User: The target is a YdhG-like domain-containing protein from Betaproteobacteria: MQDERIAALLQDISLSSDRLYAIVHAVRRMVLATGDDVTEQVKYGGILFGAPQPFCGVFAYASHVSIEFSHGASLPDEFGLLEGKGKLRRHLKLHGVDDIGTRQLGHYVSLAYASAKP
The starting binder is a nanobody: QVQLVESGGGSVQAGGSLRLSCVASGDTLDIYAMGWFRQAPGKEREGVAALLVRLRSTYYADSVKGRFTVSLDNAKNTVYLQMNSLKPEDTALYYCAAKVRVGRGYLDPKKYDYWGQGTQVTVSA

Computed backbone of the complex, before any changes:
Amino acid sequence: MQDERIAALLQDISLSSDRLYAIVHAVRRMVLATGDDVTEQVKYGGILFGAPQPFCGVFAYASHVSIEFSHGASLPDEFGLLEGKGKLRRHLKLHGVDDIGTRQLGHYVSLAYASAKP
Amino acid sequence: QVQLVESGGGSVQAGGSLRLSCVASGDTLDIYAMGWFRQAPGKEREGVAALLVRLRSTYYADSVKGRFTVSLDNAKNTVYLQMNSLKPEDTALYYCAAKVRVGRGYLDPKKYDYWGQGTQVTVSA
């Protein structure tokens, strides 16, 4: 059921843009690799990741991919790269696969994953 | 829960233009796609145009391609249907609809979860 929903979402992204698909695919692989307890589900038109509580999500827009941290405001922001003005949510925008490294996505995902653990 | 309110319907001569609006409210983050549908007397409801909210991909029925354009104003939670070069066969009750579920069928009314009340478009010869 979730596998079918994820596949349908990835198909829509792929039909829209190979670049967006490449980013989402790479982000998904990275987040799933963060821990063997990471789960995924389609929600709000993106992929939400939990362990088991949601800690981040990946969302494809027309021109970029957004990685959203539901409690991003409480994460240490060593590099000052988190965006957003809300009370809880922060995000990173990626326009290409290289942005995963240059925008320190692995760092923020690791922090968010750790904060979701009991 | 999503609420949808259409406006902009009316009467127009063939060759004319109308712009329909649909304002979405409630749980709008749940919306994956917005669609426009129509139903003429004695006919089944049919898909006219659809737009994926984040990706902005668009889909059109063959009968309206090149004449109708769907667009989204995110700041106003409003989707539009610009209808140009209208023909008498475009006469119908037009509905705005929201699709929460991911998956194909963007012009299939059975795949849509929330519906507006409709706005009448009448095109005179």
Where do they meet?

Model: The binder's CDR loops cover a target helix bearing Ala8, Leu9, Asp12 and Ile13, plus the strands and loops around target Tyr44 and Tyr61. Numbering is sequential along each chain, not an antibody scheme. Every structure and outcome here comes from prediction, not laboratory measurement. Each variant is compared with the reference, the best design so far.

User: What does L55V/S57N/V102L/G103F do to binding?

Model: It is predicted to impair binding greatly. Asn57 gains hydrogen bonds to target Asp12 and Ser16, but the shorter Val55 loses leucine's packing on target Asp12 and Ile13. Leu102 keeps target Val42 while losing Ala8 and Leu9, and Phe103 finds no steady partner. The new bonds apparently cannot repay the lost packing.

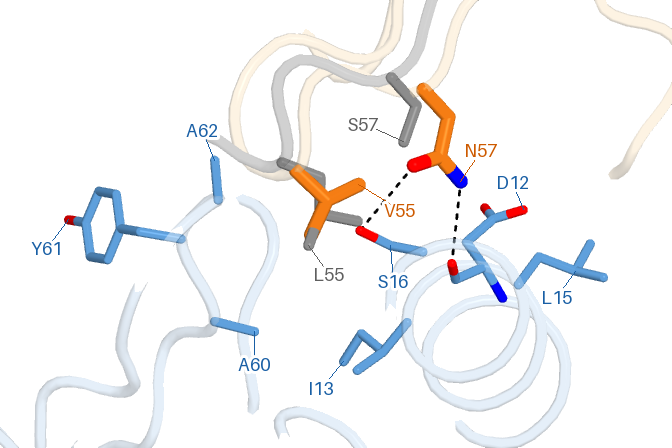
L55V/S57N near target Asp12, Ile13 and Ser16, with old side chains gray, new ones orange and target residues blue. Dashes in these pictures mark polar contacts in a single prediction; only those that persist from model to model count as bonds in the text.

User: Would Y32R/R104T make the complex more or less stable?

Model: Much less stable, in a prediction that yields no reliable pose. Binder Tyr32 normally rests on target Leu9 and Gly45 and hydrogen-bonds to Asp12, whereas binder Arg104 only grazes target Gln11. Losing the ring is the likelier cause.

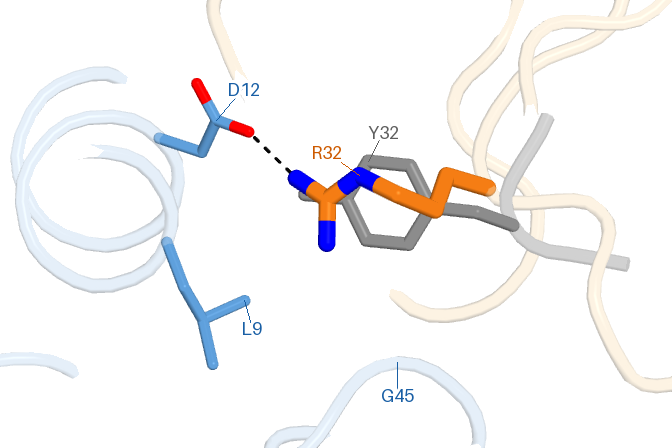
Y32R with target Leu9, Asp12 and Gly45.

User: Does R54E/L55T/V100Y/R104K enhance binding?

Model: No, predicted binding falls sharply, and the binder cannot be placed confidently. In the reference, its Arg54 hydrogen-bonds to target Tyr61 and the backbone of Tyr44. Glutamate cannot donate those bonds, and threonine shrinks the neighboring hydrophobic contact.

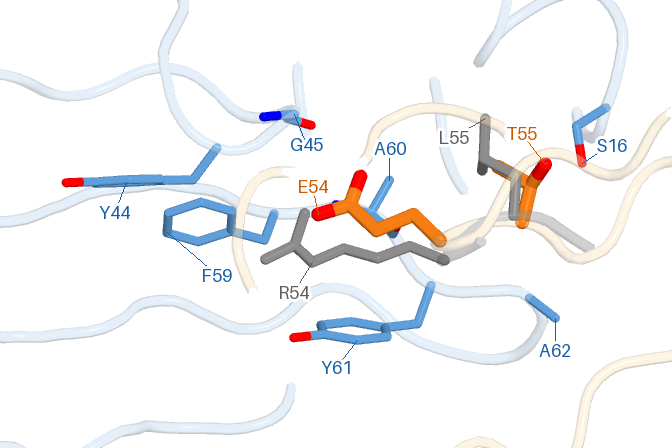
R54E/L55T laid onto the earlier pose, near target Tyr44, Ala60 and Tyr61.

User: After D30W/L52N/R54D/S57T, does the binder attach better?

Model: No, it is expected to attach far less well, with no dependable pose. Aspartate lacks the reach and donors of binder Arg54, and asparagine replaces a leucine packed on target Asp12. Either could matter.

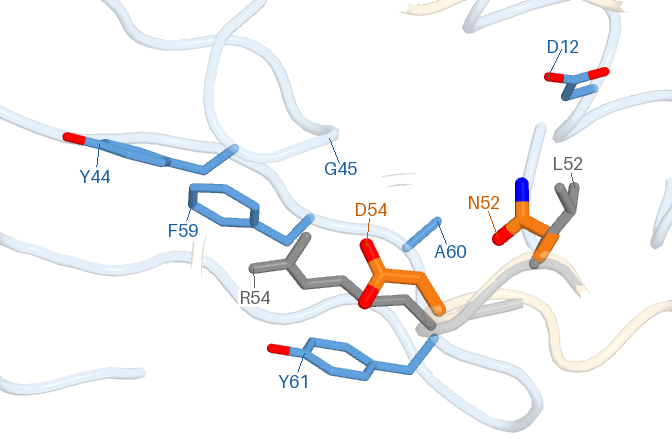
L52N/R54D laid onto the earlier pose, near target Asp12, Tyr44 and Tyr61.

User: Is D30E/L52W/R54E an improvement or a regression?

Model: A large predicted regression, again without a trustworthy pose. Binder Arg54 is missing once more, and tryptophan may crowd target Asp12.

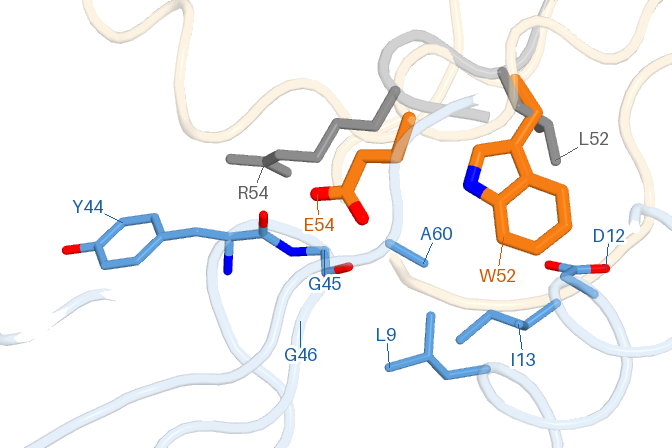
L52W/R54E laid onto the earlier pose, near target Asp12, Tyr44 and Gly45.

User: How does D30E/L52R/R101V/V102T affect binding?

Model: It impairs predicted binding. Arg52 forms a salt bridge with target Asp12, and Glu30 packs on target Tyr44. However, polar Thr102 only brushes the target patch that valine covered, and binder Leu55 loses target Asp12 and Ile13. Reduced packing plausibly outweighs the charge pair.

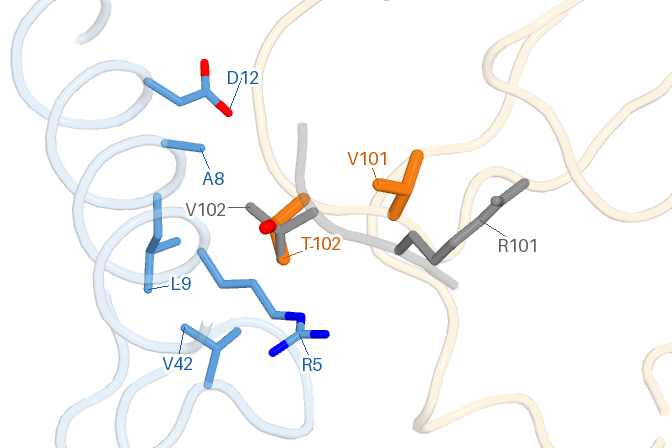
R101V/V102T with target Arg5, Ala8, Leu9 and Val42.

User: Would L52I/R104F/Y106N raise or lower stability?

Model: It raises modelled stability. Where arginine grazed target Gln11, Phe104 lies across Glu4, Ala7, Ala8 and Gln11, whose small alanines probably leave room for a ring. Asn106 retains a hydrogen bond to target Asp12, while Ile52 touches that residue only lightly. The credit cannot be divided, and this variant becomes the reference.

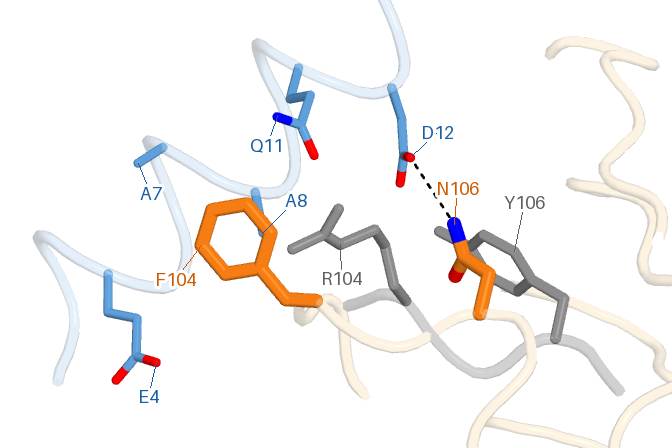
R104F/Y106N with target Glu4, Ala7, Ala8, Gln11 and Asp12.

User: Does S57H/F104Q enhance binding?

Model: Yes, the prediction improves, so both substitutions carry forward. His57 packs on target Ser16, as serine did. Gln104 trades the ring's contacts for a hydrogen bond to target Asp12 and packing on Leu15, both of which binder Tyr59 loses. The backbone of binder Gly103 also bonds to target Asp12. These exchanges do not clearly explain the gain.

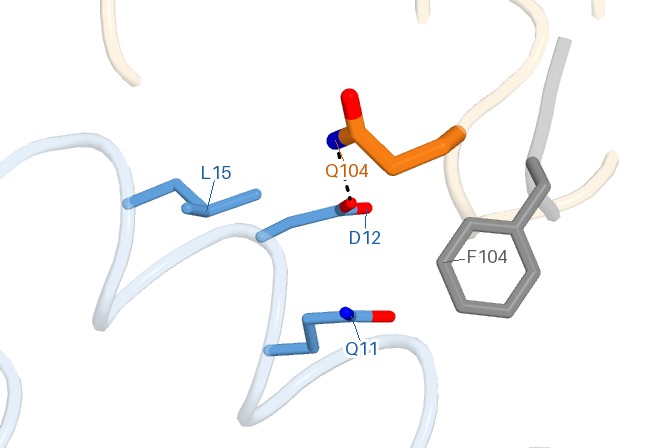
F104Q near target Gln11, Asp12 and Leu15, with the old binder laid onto the new pose.

User: With D30W/V100L/G103L/Q104F, does the binder attach better?

Model: Yes, it is predicted to, and this becomes the reference. Trp30 packs on target Tyr44, which aspartate hardly reached. Leu103 gives up glycine's bond to target Asp12 but packs on Arg5, and Phe104 regains its helix patch. Leu100, like valine, makes no lasting contact. Binder Tyr59 recovers its bond to target Asp12, and binder His57 reaches target Leu15. Broader packing may explain the gain.

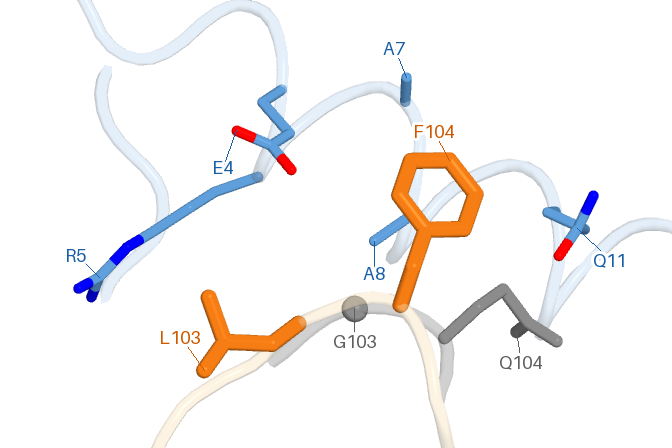
G103L/Q104F near target Arg5, Ala7 and Ala8, with the old binder laid onto the new pose.

User: Is H57R/L103G/F104R an improvement or a regression?

Model: A large computed regression. Arg57 adds a hydrogen bond to the backbone of target Leu15, and Arg104 one to target Gln11. Yet Arg104 loses the ring's contact with target Glu4 and Ala7, and Gly103 leaves target Arg5. Thinner coverage of the helix is a likely cost.

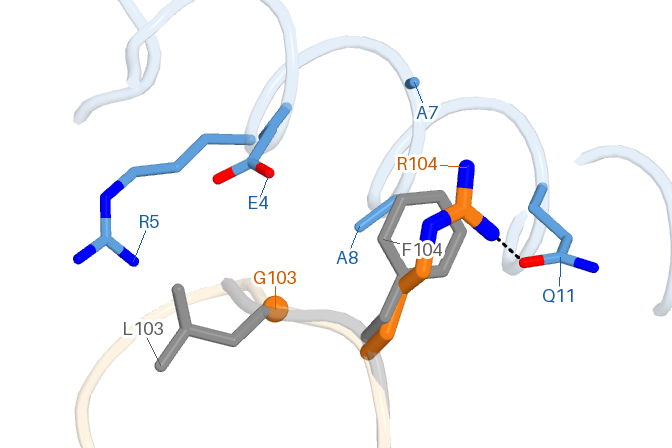
L103G/F104R with target Glu4, Arg5, Ala7, Ala8 and Gln11.

User: What does I52K/L55W/Y59W do to binding?

Model: It severely impairs predicted binding, leaving the pose uncertain. Tryptophan may not fit where binder Leu55 meets target Ile13 and Ala60. The other substitutions remove binder Ile52's packing on target Asp12 and the Tyr59 hydroxyl available to it.

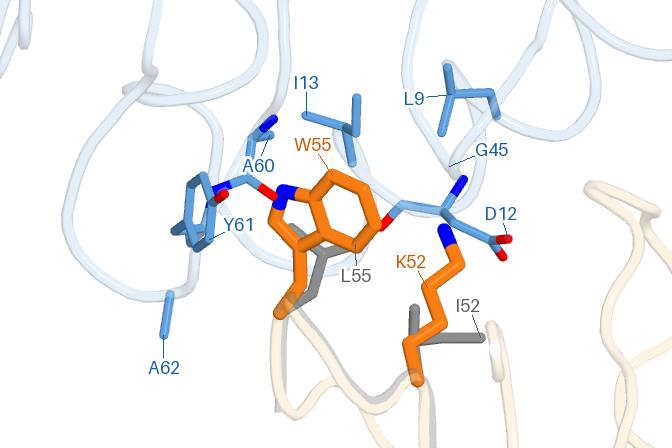
I52K/L55W laid onto the earlier pose, near target Asp12, Ile13 and Ala60.

User: Would L55T/H57P make the complex more or less stable?

Model: Far less stable, as modelled. Pro57 keeps histidine's contacts with target Leu15 and Ser16. Thr55 gains a backbone hydrogen bond to target Ser16 but loses Asp12 and Ile13, and binder Arg56 leaves target Ala62. Threonine seems too short, though proline may also strain the loop.

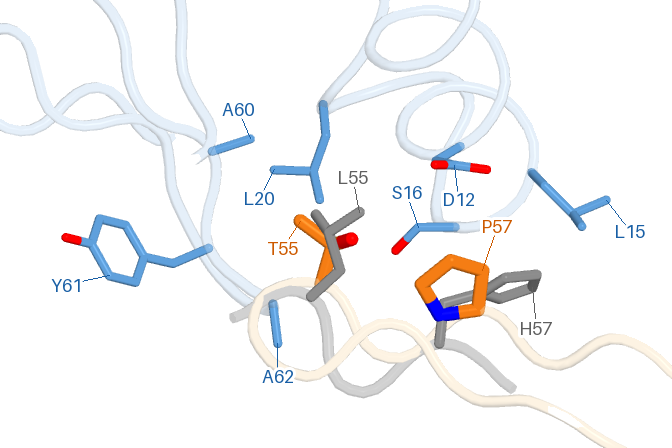
L55T/H57P with target Asp12, Leu15, Ser16 and Ala60.

User: Does Y32F/L55I enhance binding?

Model: No, predicted binding drops steeply, and no convincing pose emerges. Phenylalanine lacks the hydroxyl that binder Tyr32 offers target Asp12, and isoleucine branches closer to the backbone than leucine. Both are conservative, suggesting that at least one position needs a precise fit.

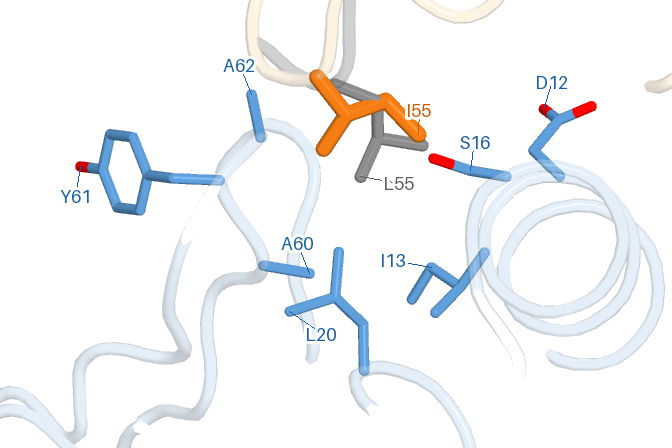
L55I laid onto the earlier pose, near target Asp12, Ile13 and Ala60.

User: After W30Y/R54V/L55N/F104Y, does the binder attach better?

Model: No, it is expected to attach much less well, and its placement is unresolved. Valine cannot reproduce binder Arg54's bonds to the backbone of target Tyr44 and Gly45, and Asn55 is polar where leucine packed. These losses could mask any effect of the aromatic swaps.

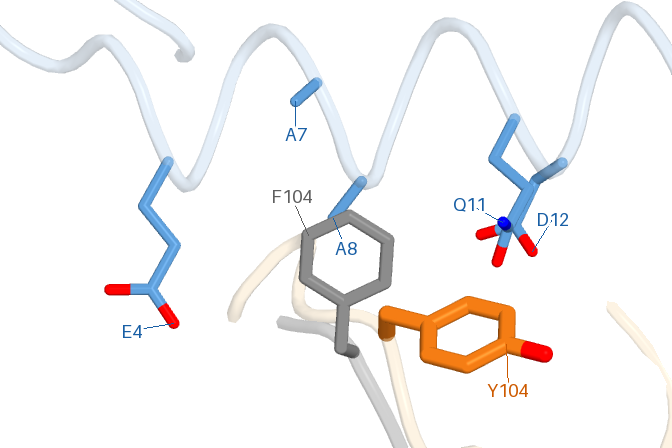
F104Y laid onto the earlier pose, near target Ala7, Ala8 and Gln11.

User: Is I52N/H57N/N106H an improvement or a regression?

Model: A large predicted regression. His106 keeps the hydrogen bond to target Asp12, and Asn57 adds one to its backbone, but Asn52 scarcely touches it. Binder positions 57 and 59 both lose target Leu15, and binder Arg56 loses target Ala62. Again, a polar gain seems not to cover lost packing.

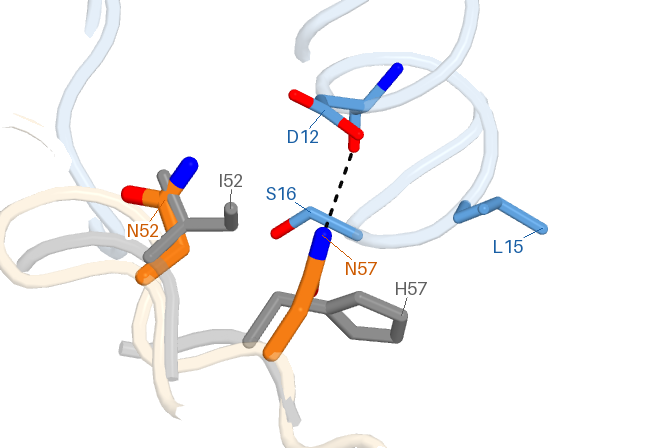
I52N/H57N with target Asp12, Leu15 and Ser16.

User: How does Y32F/L55P/L103A affect binding?

Model: It greatly impairs predicted binding, with no credible pose. The binder loses Tyr32's hydroxyl and the leucines that reach target Ile13 and Arg5, so the blame cannot be assigned.

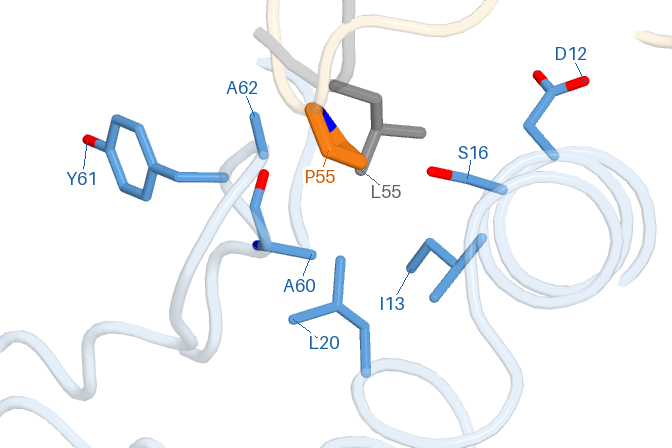
L55P laid onto the earlier pose, near target Asp12, Ile13 and Ala60.

User: Which design is best overall?

Model: The one carrying D30W/L52I/S57H/V100L/G103L/R104F/Y106N: QVQLVESGGGSVQAGGSLRLSCVASGDTLWIYAMGWFRQAPGKEREGVAALIVRLRHTYYADSVKGRFTVSLDNAKNTVYLQMNSLKPEDTALYYCAAKLRVLFGNLDPKKYDYWGQGTQVTVSA
Its predicted binding is far better than the starting design's, and its modelled interface is confident.

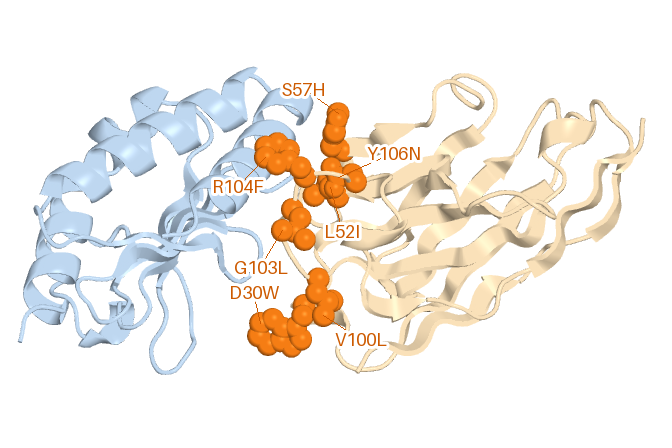
The final complex, target pale blue and binder pale orange, with side chains that differ from the start as orange spheres.

User: What does this target want from a binder?

Model: The predictions favor neutral hydrogen-bond donors around target Asp12, supplied by binder Tyr32, Tyr59 and Asn106, with nonpolar Ile52 alongside. They favor binder Arg54 donating to the backbone of target Tyr44 and Gly45, and binder Leu55 packed on target Ile13 and Ala60. Every variant altering binder position 32, 54 or 55 fares far worse, although none changes it alone.

Around that core, they favor broad packing: binder Trp30 on target Tyr44, binder His57 on target Leu15 and Ser16, and binder Val102, Leu103 and Phe104 along the target helix. Position 104 has some latitude, since glutamine also appears in an improved variant.

Avoid acidic residues at binder position 54, reshaping Leu55, and trading close packing for an extra hydrogen bond or salt bridge.